# Side-chain replacements in a minibinder against ribosomal protein uS10

The binder covers one face of the β-sheet of small ribosomal subunit protein uS10, together with an adjoining loop. The loop and nearby strands form a nonpolar patch of isoleucine, leucine, valine and proline, and beside it lie several lysines and a glutamate.

Target sequence: MAKLEIKIKAFEANLVDDAAKKVILLAKAEKADVSGPIPLPTRREIVTILRSVHVNKKSREQFESRTHKRLIVLSNVSKTLVDKAKRLELPAGVQITIKSVE

Starting binder, 90 residues: SEDEEIEELLEEDEEVEENYNEEEAGGMSLEEVRAYARWFLRHLLHRERGSSRREKYREVREIADRWLDDMTEAALRVFRLEVSRVLRAQ

A model of the two together, with the target as the first chain:
Amino acid sequence: MAKLEIKIKAFEANLVDDAAKKVILLAKAEKADVSGPIPLPTRREIVTILRSVHVNKKSREQFESRTHKRLIVLSNVSKTLVDKAKRLELPAGVQITIKSVE
Amino acid sequence: SEDEEIEELLEEDEEVEENYNEEEAGGMSLEEVRAYARWFLRHLLHRERGSSRREKYREVREIADRWLDDMTEAALRVFRLEVSRVLRAQ
Repeated sequence: MAKLEIKIKAFEANLVDDAAKKVILLAKAEKADVSGPIPLPTRREIVTILRSVHVNKKSREQFESRTHKRLIVLSNVSKTLVDKAKRLELPAGVQITIKSVE
Repeated sequence: SEDEEIEELLEEDEEVEENYNEEEAGGMSLEEVRAYARWFLRHLLHRERGSSRREKYREVREIADRWLDDMTEAALRVFRLEVSRVLRAQ
């Protein structure tokens, strides 16, 4: 009946991927249909110092701010799955956003 | 026709790709956006059989509008166009 859209965000890719695996395992145990994990584009912030073609360490002067985001879409979601997803314990540094749709 | 059903929702046309600027698209090349759109749709396709092309496009677009908030508008326009192409080819 309900669909859940779950976004997982962290500053380290391994954290976000591990959290996505936990969500998928939970969803499969509750017999939901799983789509994803879909990598979402990350925000970039590039401070470029345009003094030369970047041959060496000048590329270190480009600064990137990265968050890693994954989307998981669950269909045929039970109320039990919704409750369990909201209570899922994730390590520090992982943010989860859950939206029920339909 | 089913193509007309998608056209009610699709605002983009091929000029979007002709005028594509990678810098305005946040560093994503045209090919990367197209590949991403196909990958995104493929990860959603196994959900339903029997849904119309219009309903599939609407669902994919709504999900993208909710969650691809770091993608630039230039890239999103190509994304939407590529999704429509894939669905029309089915």

All structures and outcomes here are computed by a structure prediction model, not measured, and real binding may differ.

The binder's third helix lies against target Ile38, Pro39 and Pro41. Its fourth helix faces the sheet around target Glu5, and the loop that follows reaches target Lys69. Each variant is made from the best design so far, called the parent, and is compared with it. Replacements always refer to binder residues.

## His43→Ser

His43, in the third helix, rests against target Ile38. The His43→Ser variant is predicted to bind the target better, and it becomes the parent. Serine keeps the contact with Ile38, so a small side chain may simply fit more easily than an imidazole ring this close to the target's loop.

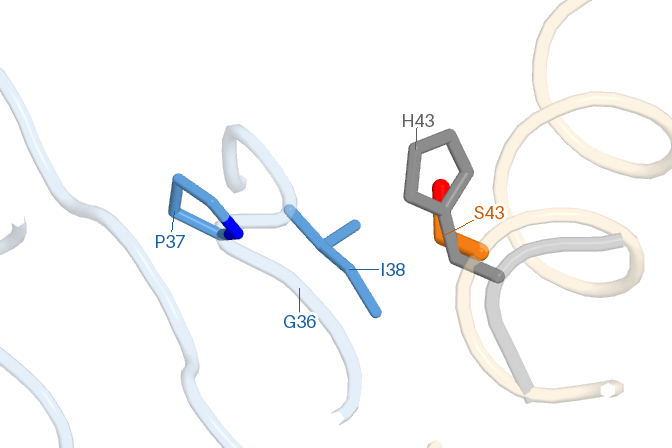
His43→Ser beside target Gly36, Pro37 and Ile38, with the old side chain in gray, the new one in orange and target residues in blue. In every panel, a dashed line is a polar contact in that particular model; the text counts only contacts that most of the models share.

## His46→Glu

One turn along the helix, His46 only grazes target Val34 and Ser35. Applied to the parent, His46→Glu is computed to be roughly neutral for binding, and it is not kept. Glutamate finds no lasting partner, and binder Asp69 loses its salt bridge to target Lys69. Position 46 probably contributes little with either side chain.

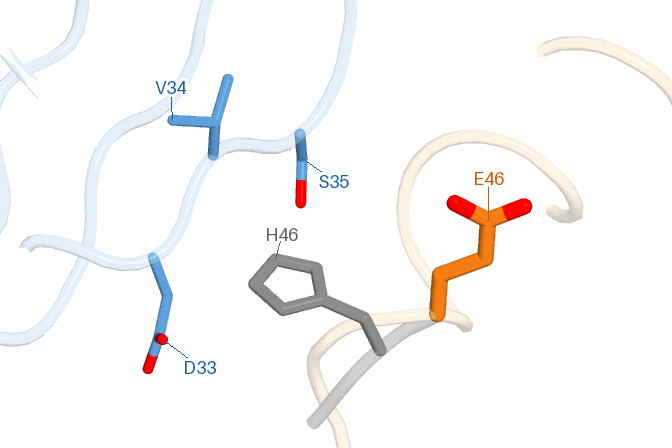
His46→Glu with target Asp33, Val34 and Ser35.

## Arg66→Ala

Arg66, in the fourth helix, forms a salt bridge with target Glu5 and lies against target Lys99. The binder with Arg66→Ala falls far short of the parent in predicted binding and is set aside. It cannot be placed reliably on the target. Alanine has neither the charge nor the reach to pair with Glu5, which is the likely cause.

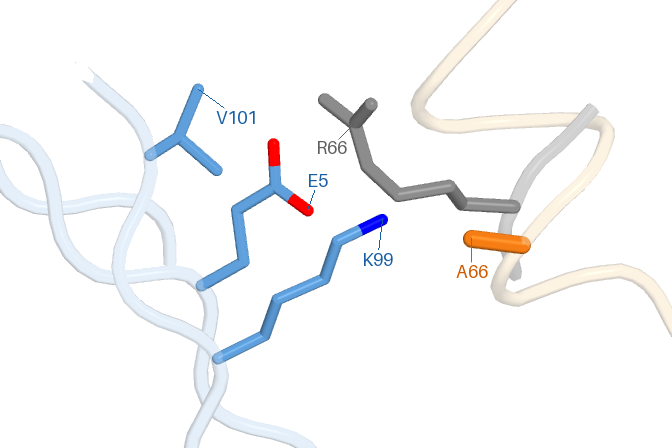
Arg66→Ala with target Glu5, Lys99 and Val101.

## Tyr36→Met

Tyr36, in the third helix, sits against target Pro41 and hydrogen-bonds to the backbone of target Pro39. The Tyr36→Met variant is expected to bind far worse, so the parent stands.

Methionine touches target Leu40 and Pro41 but makes no hydrogen bond. Elsewhere, binder Arg47 gains a hydrogen bond to target Ser75, and binder Leu68 meets target Leu40, yet these additions do not compensate. Aromatic rings stack well on proline, and a flexible chain may be a poor substitute for that flat face.

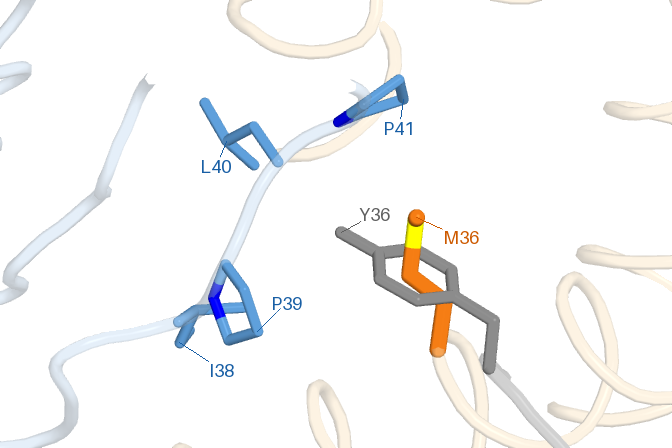
Tyr36→Met with target Ile38, Pro39, Leu40 and Pro41.

## Phe40→Gln and Leu44→Lys

Phe40 and Leu44 lie on successive turns of the third helix. Both contact target Ile38, and Leu44 also reaches target Val73. Together, Phe40→Gln and Leu44→Lys strongly disfavor binding in the model, and neither is kept. No dependable bound arrangement emerges. Burying polar groups against nonpolar side chains probably costs them their water without offering new partners, although the share of each replacement cannot be separated.

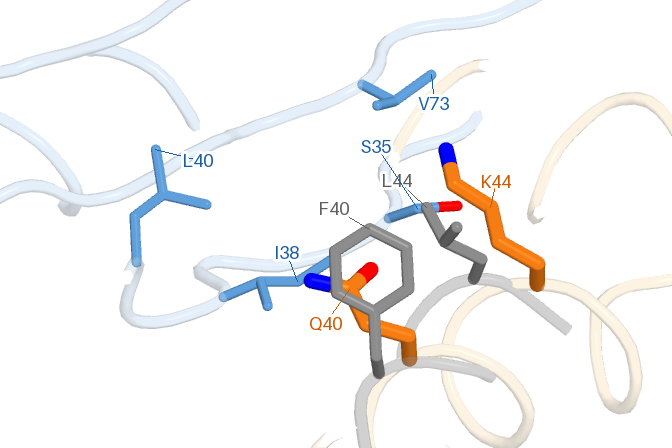
Phe40→Gln and Leu44→Lys, overlaid on the parent's pose, with target Ser35, Ile38, Leu40 and Val73.

## Asp70→Trp

Asp70, in the loop after the fourth helix, touches target Thr42 and Arg43 and forms a salt bridge with target Lys69. The binder with Asp70→Trp is predicted to underperform the parent by a wide margin and is dropped.

Tryptophan lies against target Arg43 and Ile46, with a backbone hydrogen bond to Arg43, and the whole binder shifts. Binder Met28, Glu32 and Arg47 now meet target Ile46, Leu50 and Ser35, respectively. However, binder Leu68 and Met71 leave target Pro41, and both salt bridges to target Lys69 disappear. The new contacts seem to come at the expense of more useful ones.

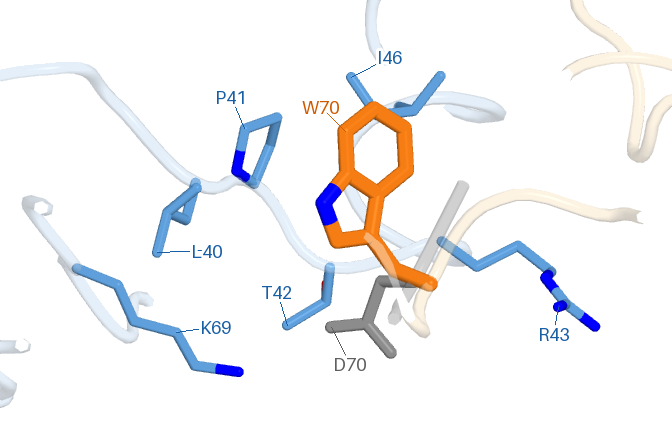
Asp70→Trp with target Pro41, Thr42, Arg43, Ile46 and Lys69.

## Trp67→Tyr

Trp67, in the fourth helix, hydrogen-bonds to target Glu5 and nestles among target Glu5, Lys7, Leu71, Thr97 and Lys99. The Trp67→Tyr variant is predicted to bind about as well as the parent, which keeps its tryptophan.

Tyrosine preserves the hydrogen bond and the contacts with target Lys7 and Leu71, while trading Thr97 and Lys99 for Leu40. Binder Tyr36 also loses contact with target Pro41. Being both aromatic and a hydrogen-bond donor, tyrosine can apparently do much the same job.

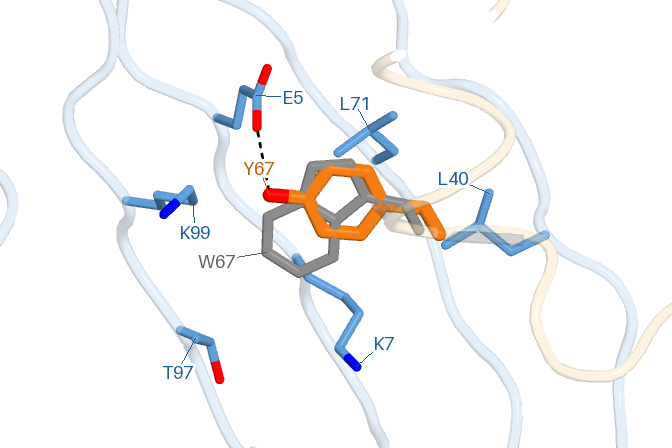
Trp67→Tyr with target Glu5, Lys7, Leu40, Leu71, Thr97 and Lys99.

## Tyr36→Phe and Arg47→Leu

Tyr36 contacts target Pro41 and hydrogen-bonds to the backbone of target Pro39, while Arg47, farther along the same helix, holds a positive charge near target Lys3. Applied to the parent, Tyr36→Phe and Arg47→Leu favor predicted binding, and both are carried forward.

Phenylalanine stays on Pro41 without the hydrogen bond, and leucine only brushes Lys3. Binder Phe40 gains contact with target Leu71, binder Arg66 reaches target Val101, and binder Asp69 pairs with target Lys7, while binder Leu68 draws away from Pro41. Relief of charge repulsion may contribute, but neither replacement is tested alone. Set beside Tyr36→Met, the result suggests that the ring at position 36 matters more than its hydroxyl.

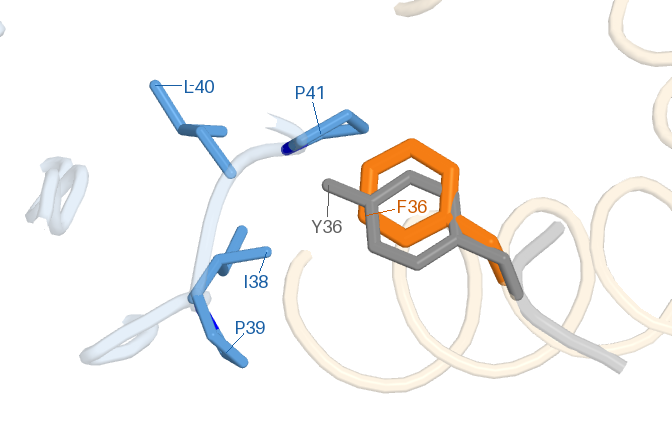
Tyr36→Phe with target Ile38, Pro39, Leu40 and Pro41.

## Trp67→Phe

In the new parent, Trp67 still lies on the sheet and donates its hydrogen bond to target Glu5. The binder with Trp67→Phe is computed to bind far more weakly than the parent and is not retained. Its position on the target is uncertain. Tyrosine, tolerated in the previous parent, differs from phenylalanine by only a hydroxyl, which points to a need for a donor beside Glu5.

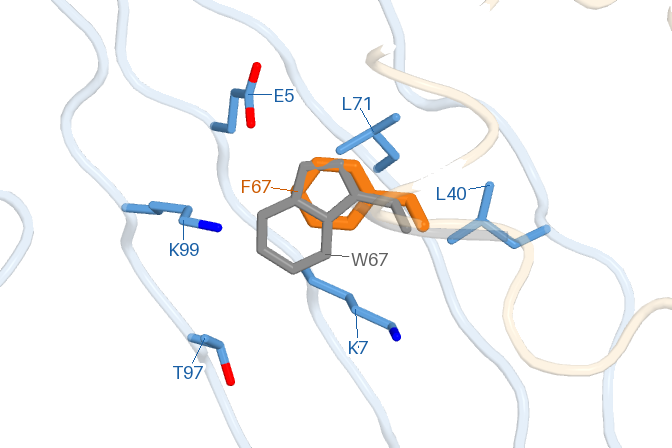
Trp67→Phe with target Glu5, Lys7, Leu40, Leu71, Thr97 and Lys99.

## Met71→Arg

Met71, in the binder's loop, leans on target Pro41. The Met71→Arg variant is expected to bind much worse, and methionine stays. The model finds no convincing complex. A charged group probably suits the nonpolar proline ring poorly, and it may also be repelled by target Arg43 and Lys69.

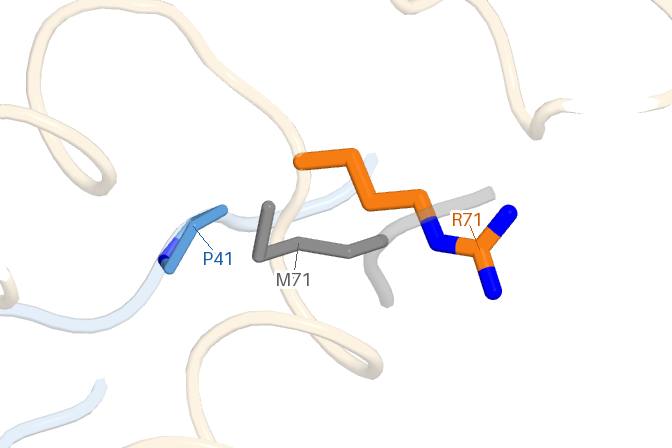
Met71→Arg, overlaid on the parent's pose, with target Pro41.

## Leu44→Ser

Leu44 spans target Ile38 and Val73, where loop meets sheet. Leu44→Ser sharply disfavors modelled binding, leaving the parent unchanged. The variant has no well-defined placement, probably because serine is too short and polar to cover these two residues. Position 44 is thus sensitive even when binder Phe40 is intact.

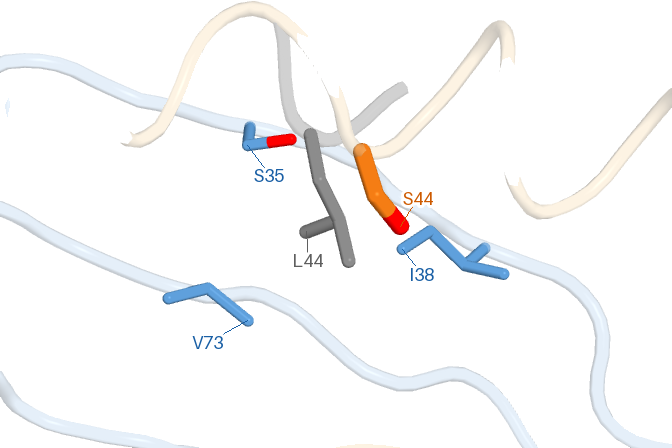
Leu44→Ser with target Ser35, Ile38 and Val73.

## Asp70→Leu

In this parent, Asp70 touches target Thr42 and pairs with target Lys69. The binder with Asp70→Leu trails far behind the parent in predicted binding and is discarded. No trustworthy contacts can be assigned. Leucine branches like aspartate but has no charge, so the lost salt bridge is a plausible cause.

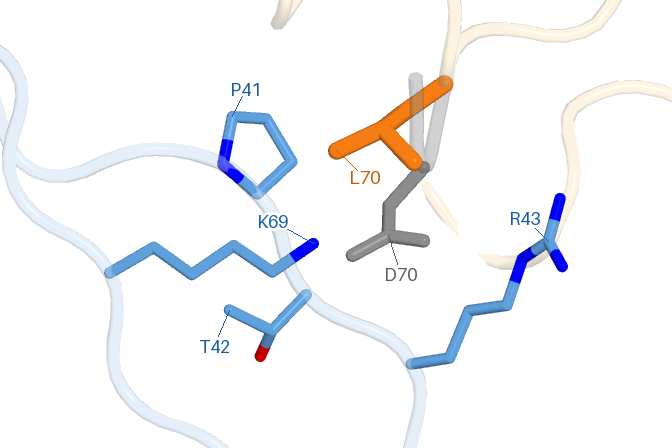
Asp70→Leu, overlaid on the parent's pose, with target Pro41, Thr42, Arg43 and Lys69.

## Asp70→Asn

Asp70→Asn turns the carboxylate facing target Lys69 into an amide. This variant is predicted to bind far worse, so aspartate remains. The model cannot settle on a bound arrangement. Because asparagine is polar and nearly the same size, the negative charge itself appears to matter.

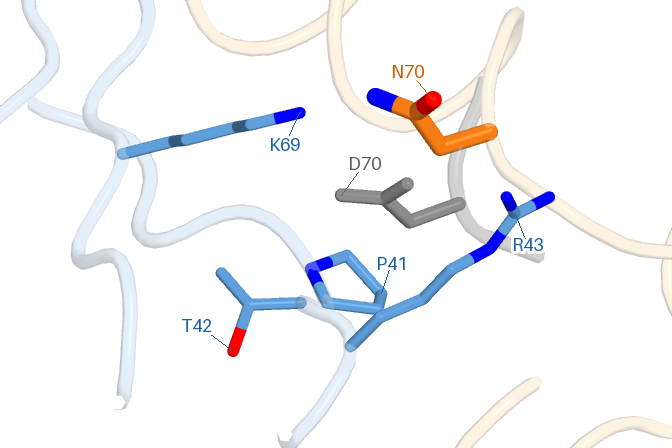
Asp70→Asn, overlaid on the parent's pose, with target Pro41, Thr42, Arg43 and Lys69.

## Asp70→Glu

Asp70→Glu lengthens the acidic side chain beside target Thr42 and Lys69 by one methylene group. Applied to the parent, it strongly disfavors computed binding and is not adopted. The complex is again poorly defined. Charge alone seems insufficient, and the shorter aspartate may place its carboxylate at the distance this loop requires.

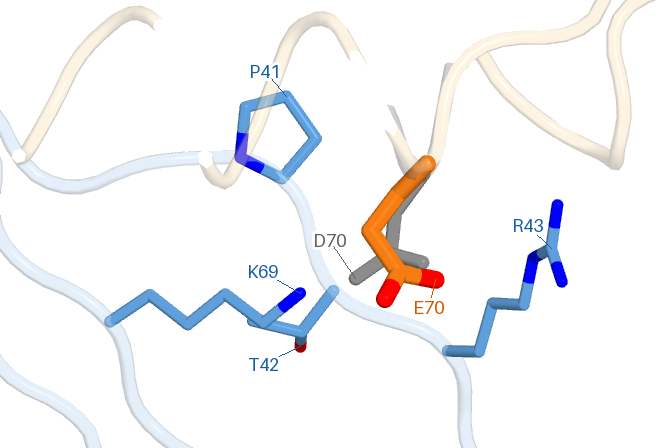
Asp70→Glu, overlaid on the parent's pose, with target Pro41, Thr42, Arg43 and Lys69.

## Leu68→Ile and Asp69→Pro

In the same loop, Leu68 makes only glancing contact with target Leu40 and Pro41, while Asp69 forms salt bridges with target Lys7 and Lys69. The binder with Leu68→Ile and Asp69→Pro is expected to underperform the parent severely, and both replacements are dropped. It cannot be positioned with confidence. Lost salt bridges, or a backbone constrained by proline and β-branched isoleucine, could be responsible, and this variant does not distinguish between them.

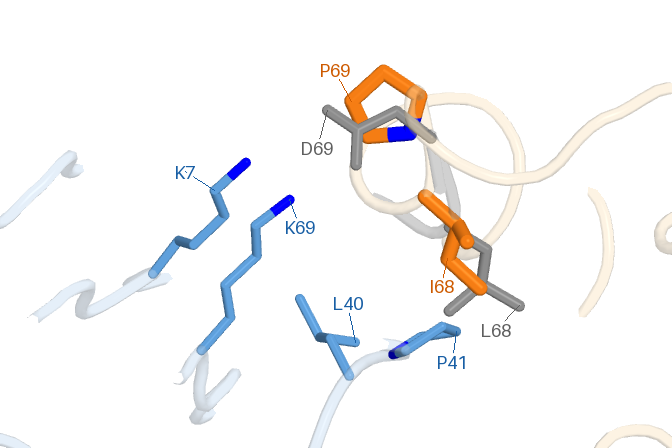
Leu68→Ile and Asp69→Pro with target Lys7, Leu40, Pro41 and Lys69.

## Glu59→Arg and Asp70→Asn

Glu59, in the fourth helix, pairs with target Lys3, as Asp70 does with target Lys69. The variant with Glu59→Arg and Asp70→Asn is predicted to bind far worse, and the parent stands. No reliable complex is obtained. Arginine could repel Lys3, but Asp70→Asn alone already causes a large predicted loss, so little can be concluded about position 59.

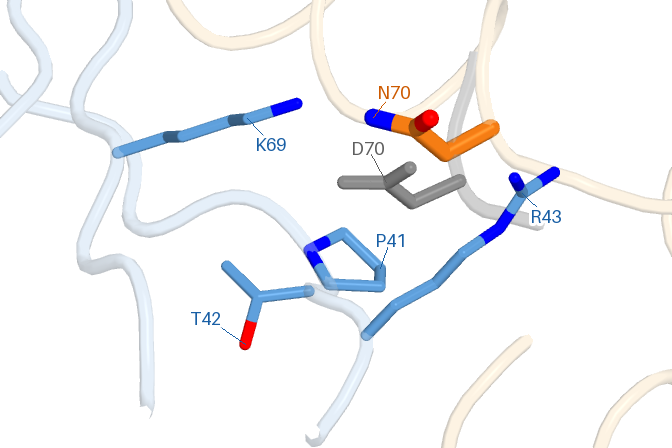
Asp70→Asn, overlaid on the parent's pose, with target Pro41, Thr42, Arg43 and Lys69.

## Trp39→Met

Trp39, in the third helix, rests on target Pro39. Applied to the parent, Trp39→Met favors binding in the model and is kept. Methionine touches both Ile38 and Pro39 of the target, while binder Phe36 gains contact with target Leu40 and binder Leu47 with target Ser35. The slimmer, flexible side chain may let the helix settle more snugly along its length.

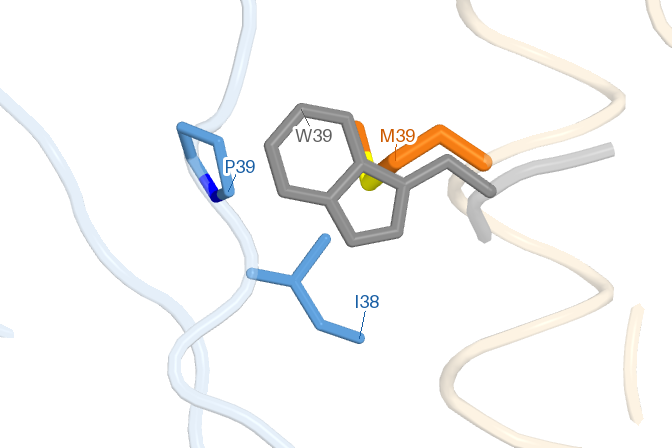
Trp39→Met with target Ile38 and Pro39.

## The resulting design

The best design overall carries Tyr36→Phe, Trp39→Met, His43→Ser and Arg47→Leu, all in the third helix.

Final sequence: SEDEEIEELLEEDEEVEENYNEEEAGGMSLEEVRAFARMFLRSLLHLERGSSRREKYREVREIADRWLDDMTEAALRVFRLEVSRVLRAQ

It is predicted to bind far better than the starting design. Its interface is modelled with confidence and includes a backbone hydrogen bond between binder Ser43 and target Ser35.

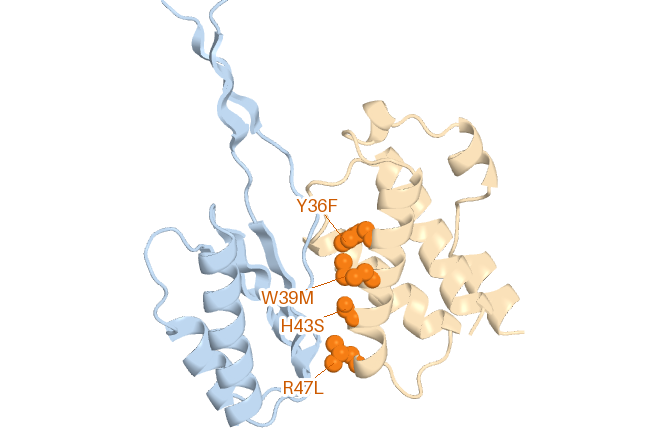
The final complex, with the target in pale blue, the binder in pale orange and side chains that differ from the start as orange spheres.

## What uS10 wants from a binder

Over the target's nonpolar patch, the predictions favor a close-fitting, largely hydrophobic helix. Binder position 36 suits an aromatic ring against target Pro41, and binder Phe40 and Leu44 cover target Ile38, Leu71 and Val73. More bulk is not always preferred, since methionine ranks above tryptophan at binder position 39 and serine above histidine at 43. Leucine at 47 avoids a like charge near target Lys3, although its separate contribution is unknown.

Around the target's charged residues, the predictions favor precise polar partners. Target Glu5 is best met by arginine at binder position 66 and an aromatic hydrogen-bond donor, tryptophan or tyrosine, at 67. Target Lys69 calls for aspartate at binder position 70, where even asparagine and glutamate are poor substitutes. Binder Glu59 and Asp69 also pair with target lysines, though neither is tested alone, and binder Met71 supplies a nonpolar contact with target Pro41.

The changes to avoid, according to the predictions, are polar or charged side chains at binder position 44, arginine at 71, loss of the ring at 36, removal of either partner of target Glu5, and departures from the charge or length of binder Asp70.